The target is a ricin B lectin domain-containing protein from Fusarium.

Target sequence: MPEDGRRGGEQWIQKRKVNVRSQVGGMFVDLKGGGGGYPPVISFDNKTWETNPNQHWIIFSTDVPGDSRVMIKSPVTGGYLSSYGHRRHVDCETSDLWDEKFQWFLDGGDINNITEDQVVSFRSCKYPHLYLDLFGGKGESGQPFITFEENNNNNQKFRLWFR

Starting minibinder sequence: SEEERKLAEFLKTVSVDEMKAFLESLLAIKEANGGKLTDKQYDIGWTHYFIFVDAHPGLDDDELFDLAEEVLS

The predicted pose of the binder on its target:
């Protein structure tokens, strides 16, 4: 289990419950339909972010100094955000939890010492040249998240608002 | 889901040119409606495009991606 999963001598520890807020239009990473929606993970704001569990995410990291990896769990389904490569949509699933598809380098911040104002990016551990990316880069509800090569655009930039 | 699996099996038979034609038809609708699609048209577009891409795991076509981005965002 990622929250206390001791695979290979690592411990994954729950660090913080957050909204993940896109820098594009201030929209939130949202589990569409509370799970089972398609695309599975979208940008959405219906003004319910404080109470809506579809827009809440539980961040896990290790105890290892200098290890910037995080896992991002939905409290609704227990699934984790996962990557599948260039231009592929992300998903939120529970199969093969040891797979690096569930792990993201947190670029631009330290989960153990982060503020709500810090801008971060999520770089896939399985595809370490690809970033969590808002498809199309528009600040409109319903747009899917993908992984995409690094660019200098806000569609790969986020803030973590504490819950 | 069973519906997504059935669609994926169908979309394996669809060529890149056919998917481009589908996206071009949605673009024509979008342009005729003042640069907008309905929510249902977006859902159909996202479903067909992304399941098509998943059904073709070696696909890396810049023109297709650019067209999808223009139409579906």

All structures and binding outcomes here are computed, not measured.

What happens to binding if we go with L59W? It is predicted to weaken, so the starting design remains the incumbent, our best so far and the basis for the next variant. Leucine in this binder loop only grazes the target's R88, and tryptophan does the same, adding bulk without adding useful contact.

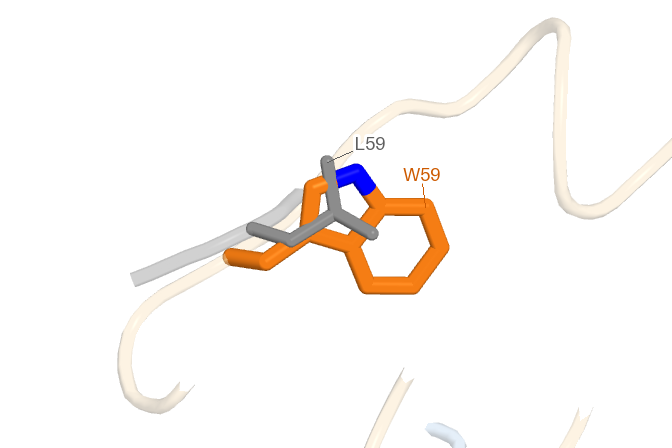
The binder's L59W, with the old side chain gray and the new one orange; target residues, blue in close-ups, are too distant to appear here. Dashes in these pictures mark polar contacts in a single prediction; the text follows the consensus of the predictions, so the two can differ.

Would you expect E4D+D61N to destabilise the complex? Yes, it is predicted to, and neither edit is kept. In helix 1, the shorter acid still brushes target Y38, and now G36 too, while loop residue 61 stays at the fringe of target R87. Hydrogen bonds to Y38 appear elsewhere, but binder E69 leaves target G36. These mixed changes do not clearly explain the loss.

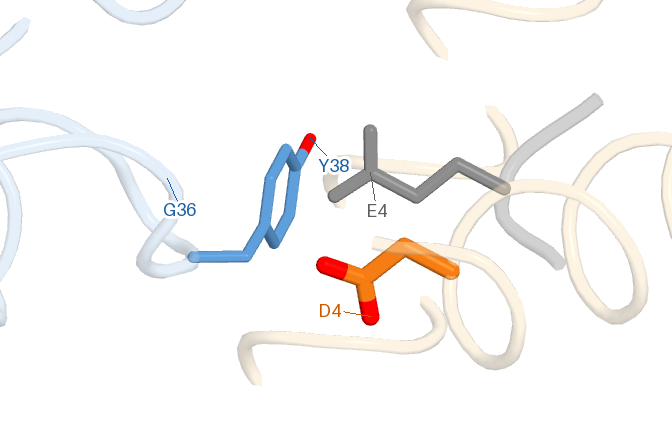
E4D beside the target's G36 and Y38.

True or false: V53W+H56W, both in helix 3, strengthens binding. False; predicted binding gets weaker. Binder W53 extends its packing from target R88 to R87 and adds a backbone hydrogen bond to R88, while W56 remains peripheral. However, binder W46 trades target G142 and Q143 for F135, which binder F50 loses. The larger rings may disturb how the helix sits.

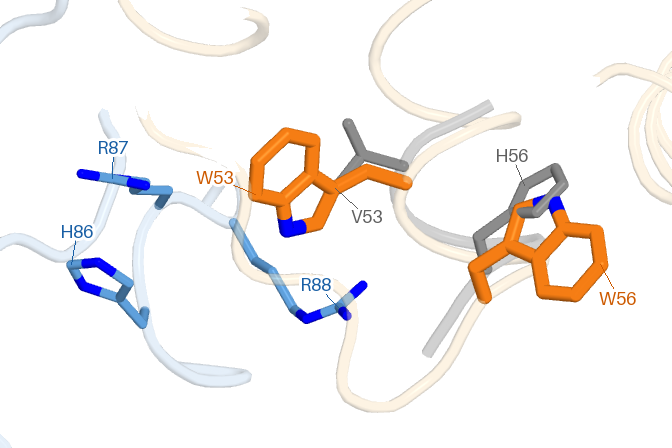
V53W+H56W with the target's H86, R87 and R88.

Does F65E leave binding increased, decreased or unchanged? Sharply decreased, in the prediction. From helix 4, the phenylalanine rests against target R87, F135, I146 and F148. The variant cannot be placed reliably on the target, so its contacts are unknown, but a carboxylate is probably a costly replacement for a ring on this largely hydrophobic patch.

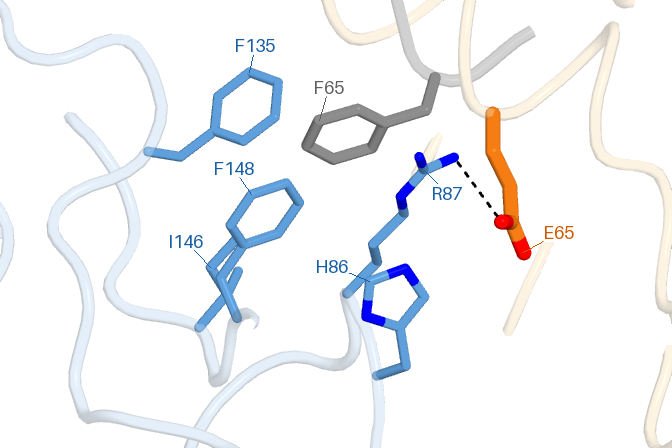
F65E with the target's H86, R87, F135, I146 and F148.

In short, what is the expected effect of I51L+V53W? It is expected to diminish binding. Binder W53 again engages target R87 and R88, but leucine at 51 only skims target Y38, where isoleucine packed. Branching may matter at this helix 3 position, although neither edit is tested alone.

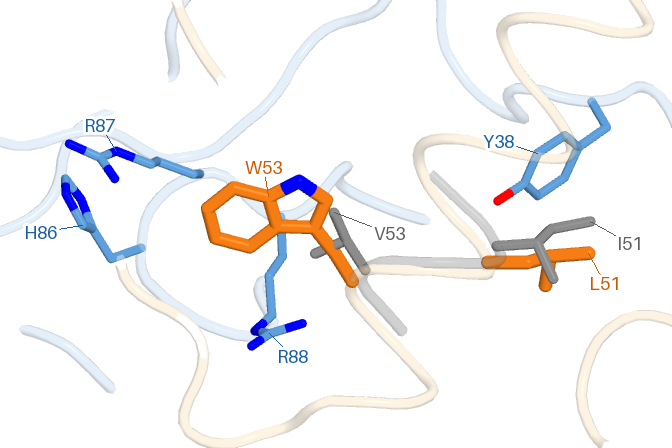
I51L+V53W with the target's Y38, H86, R87 and R88.

If we swap in D60Y, does the binder hold on any differently? Yes, its modelled hold loosens. This loop residue exchanges a salt bridge with target R87 for packing against target H86, and binder V53 slips off target R88. The aromatic contact apparently fails to repay the lost charge pair.

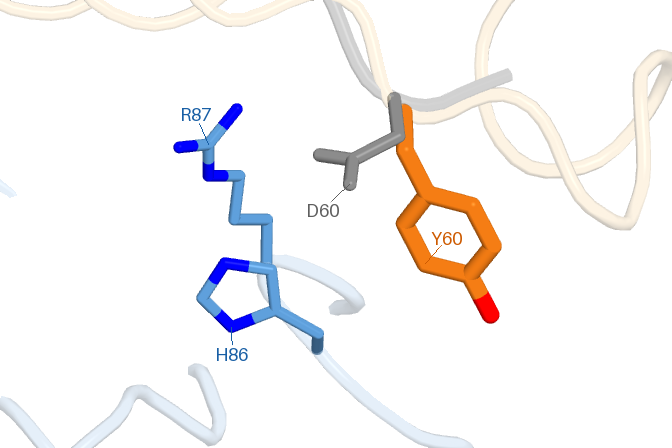
D60Y beside the target's H86 and R87.

What happens to binding with F50E? It becomes far weaker in the prediction. This helix 3 phenylalanine lies among target Y38, P144, I146, F135 and H89. With glutamate, no dependable bound arrangement emerges. Burying a charge among those rings and aliphatic groups would strip away its water with little compensation, which probably explains the loss.

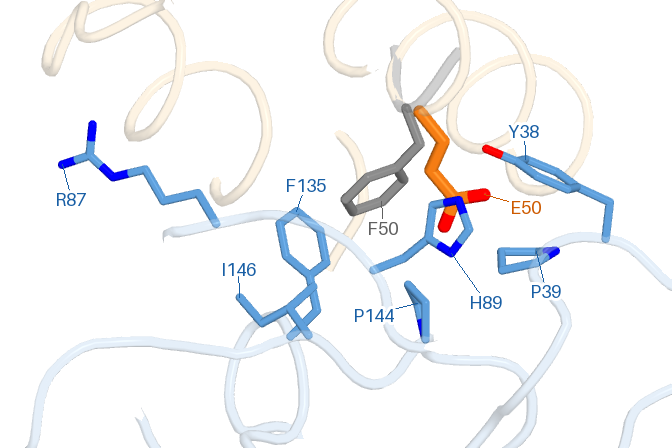
F50E laid onto the incumbent's pose, with the target's Y38, P39, R87, H89, F135, P144 and I146.

Would you expect H56Y to destabilise the complex? No, computed stability stays about the same, and the incumbent stands. At the end of helix 3, a glancing contact with target R88 becomes a backbone hydrogen bond, and binder S73 picks up target F135. Extra contacts need not bring a net gain.

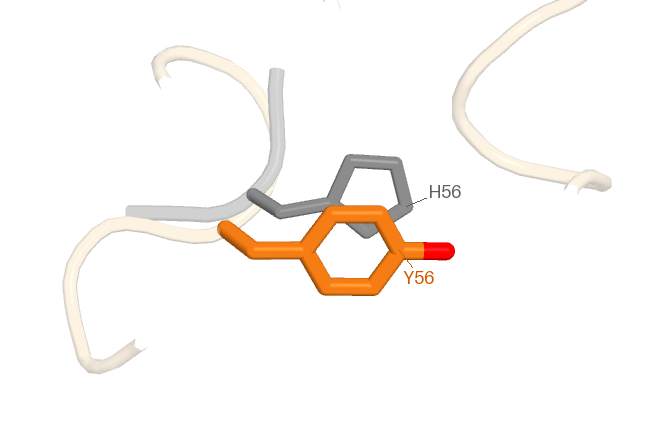
H56Y, with no target residue near enough to draw.

True or false: S73Q strengthens binding. False; modelled binding weakens. The binder's last residue still packs against target G136 but loses its backbone hydrogen bond to target K138. Binder K30 also moves away from the like charge of K138, without rescuing the variant. Small serine may simply fit this target loop better.

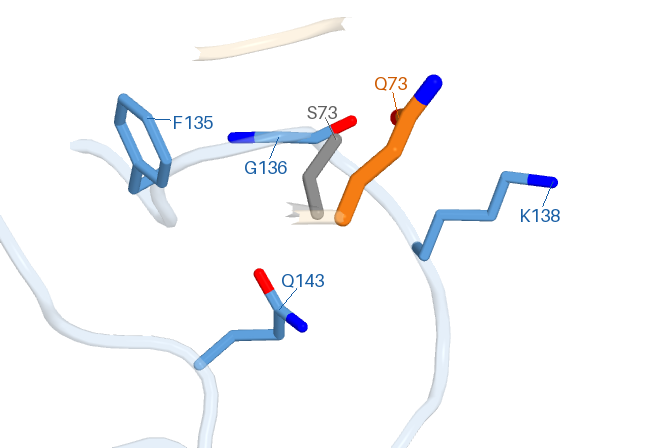
S73Q with the target's F135, G136, K138 and Q143.

How would you classify binding after F52W: increased, decreased or unchanged? Roughly unchanged, by prediction, and the edit is not kept. Neither ring at this helix 3 position makes lasting contact with the target, which may explain the tolerance. The backbone hydrogen bond between binder S73 and target K138 disappears here too, so losing it is not always costly.

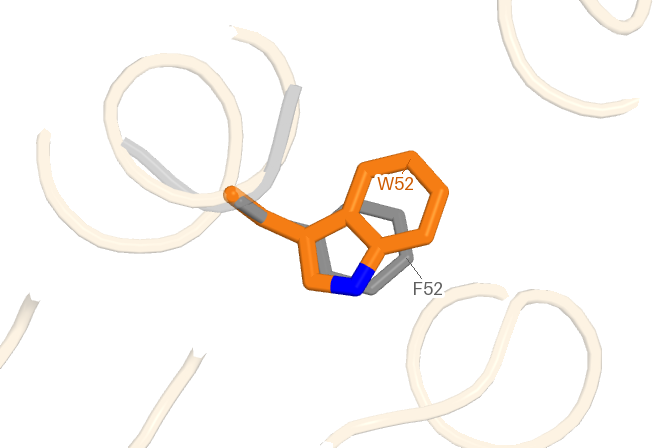
F52W, with no target residue within drawing distance.

Briefly, what should D61L do to binding? It is expected to diminish it. Aspartate in this loop only grazes target R87, whereas leucine packs against target R88, and hydrogen bonds to target Y38 appear elsewhere. Yet binder D60 loses its salt bridge to R87. Negative charge near these arginines may be worth more than added packing.

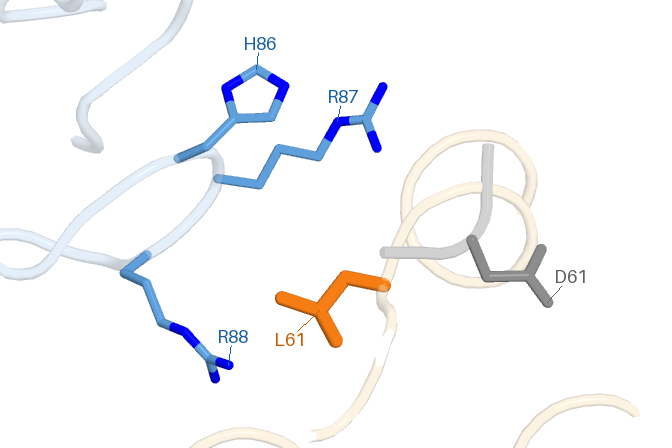
D61L with the target's H86, R87 and R88.

If we swap in D61N alone, does the binder's hold change? Yes, it is predicted to loosen. Asparagine keeps aspartate's size but removes its charge, and makes no consistent target contact. Binder D62 gains contacts with target H86 and R87, while binder D60 again loses its bridge. So modest a change in shape suggests that charge matters at 61.

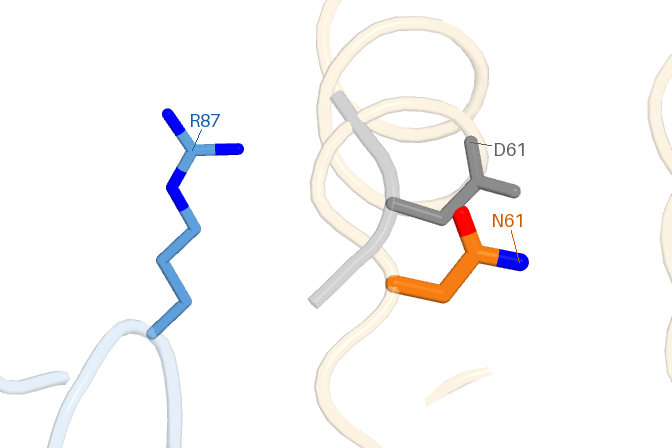
D61N beside the target's R87.

What happens if we go with D60F? Computed binding gets weaker. Like tyrosine, phenylalanine lies against target H86 and gives up the salt bridge to target R87; the packing of binder W46 and F50 shifts as well. Both aromatic replacements fall short, pointing to the missing carboxylate as their shared problem.

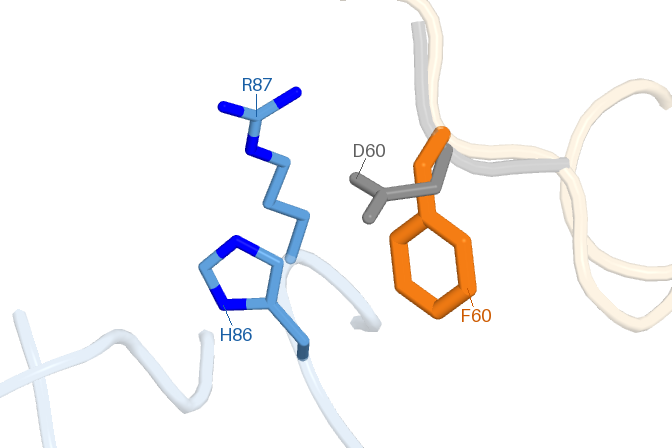
D60F beside the target's H86 and R87.

Would you expect L72Y to destabilise the complex? Yes, the modelled complex is less stable. Leucine in helix 4 lightly touches target F135 and Q143, and tyrosine adds only a brush with target K138. Elsewhere, binder W46 trades target G142 for F135, and hydrogen bonds to target Y38 form. The contacts leave this result unexplained.

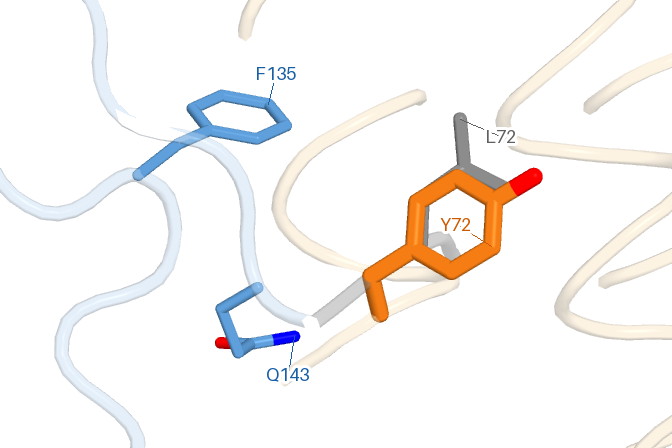
L72Y with the target's F135 and Q143.

True or false: D61Q strengthens binding. False; predicted binding is much weaker, and the variant has no trustworthy placement on the target. Glutamine, like leucine and asparagine, removes an acid near target R87. That fits a role for charge in this loop, though aspartate's faint contact does not explain the size of the drop.

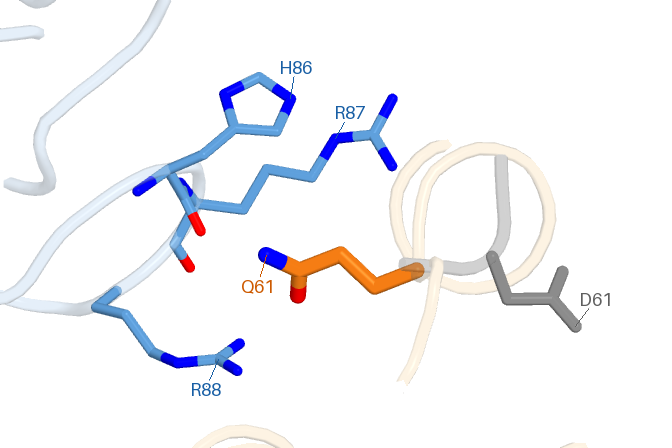
D61Q laid onto the incumbent's pose, with the target's H86, R87 and R88.

Is binding increased, decreased or unchanged by E4K+P57G? Increased, in the prediction, and this variant becomes the incumbent. Lysine in helix 1 packs against target Y38, which glutamate hardly reached; its long chain and positive tip can both suit an aromatic ring. Glycine, like proline, only brushes target R88 but may let the binder loop relax. Binder S73 gains target F135, while binder V53 loses R88. The credit belongs to the pair, since neither edit is isolated.

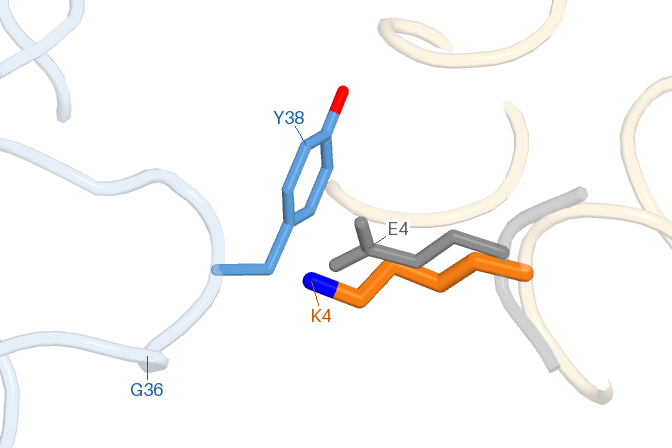
E4K beside the target's G36 and Y38.

What is the expected effect of adding Y42K? It is expected to enhance binding, and it joins the incumbent. Tyrosine at this helix 3 position has no steady partner, whereas lysine forms a salt bridge with target E140. That pairing is the likeliest reason, though other contacts shift too: binder D54 gains a hydrogen bond to target Y38, and binder K30 is no longer near target K138.

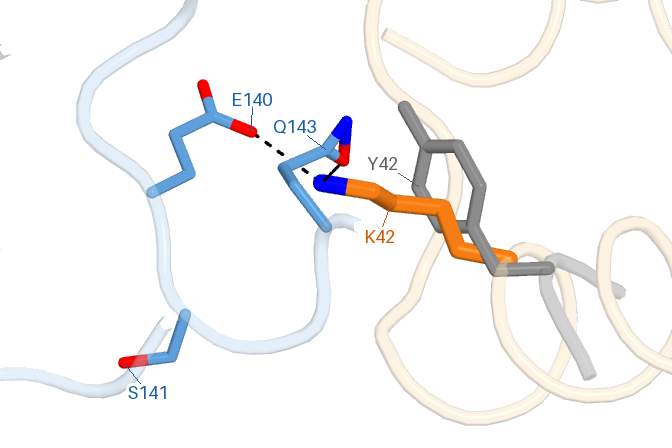
Y42K with the target's E140, S141 and Q143.

If we now swap in W46I, does the binder hold on any differently? Yes, it is predicted to hold better, and the edit is carried forward. The incumbent's tryptophan packs against target F135 and P144; isoleucine sits against target P39 and P144. Binder T47 gains packing on target Y38, and backbone hydrogen bonds link binder I51 to Y38 and binder L72 to target Q143. Although binder F50 loses P39 and binder S73 loses Q143, the smaller side chain may let helix 3 settle more snugly.

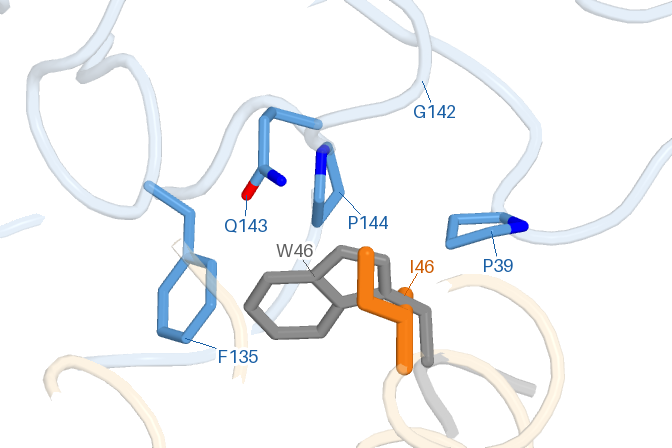
W46I with the target's P39, F135, G142, Q143 and P144.

What happens to binding if we add D43I? It is predicted to weaken, so the incumbent keeps its aspartate. That helix 3 residue forms a salt bridge with target K32, while isoleucine finds no lasting contact. The lost charge pair is the probable cost.

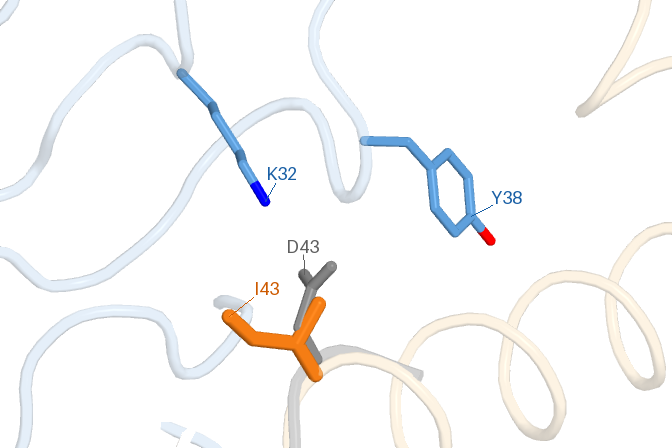
D43I beside the target's K32 and Y38.

The best design overall carries E4K+Y42K+W46I+P57G. Its interface is confidently modelled, and it is predicted to bind far better than the start.

Final sequence: SEEKRKLAEFLKTVSVDEMKAFLESLLAIKEANGGKLTDKQKDIGITHYFIFVDAHGGLDDDELFDLAEEVLS

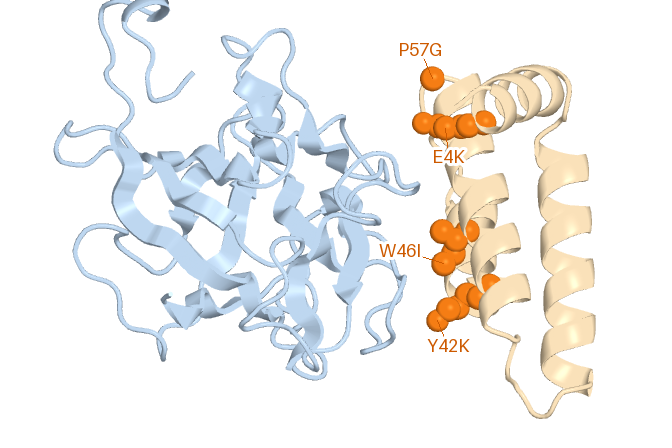
The whole final complex, with the target pale blue, the binder pale orange and side chains that differ from the start as orange spheres.

So what does this target want from a binder? The predictions favor a hydrophobic centre built on binder F50 and F65, which share target F135 and I146. Beside it, they prefer compact isoleucine to tryptophan at binder position 46, against target P39 and P144. Target Y38 is met by binder K4, T47 and I51, with a hydrogen bond from binder D54, which also engages target H89 and R88. The evidence for K4 comes only together with glycine at 57.

Around that centre, the predictions favor complementary charges: lysine at binder position 42 for target E140, aspartate at 43 for target K32, and aspartates at 60 and 62 for target R87. They also favor keeping binder D61, despite its scant direct contact. They argue against putting an acid at 50 or 65, removing one from 43, 60 or 61, and enlarging peripheral side chains such as 59, 72 and 73.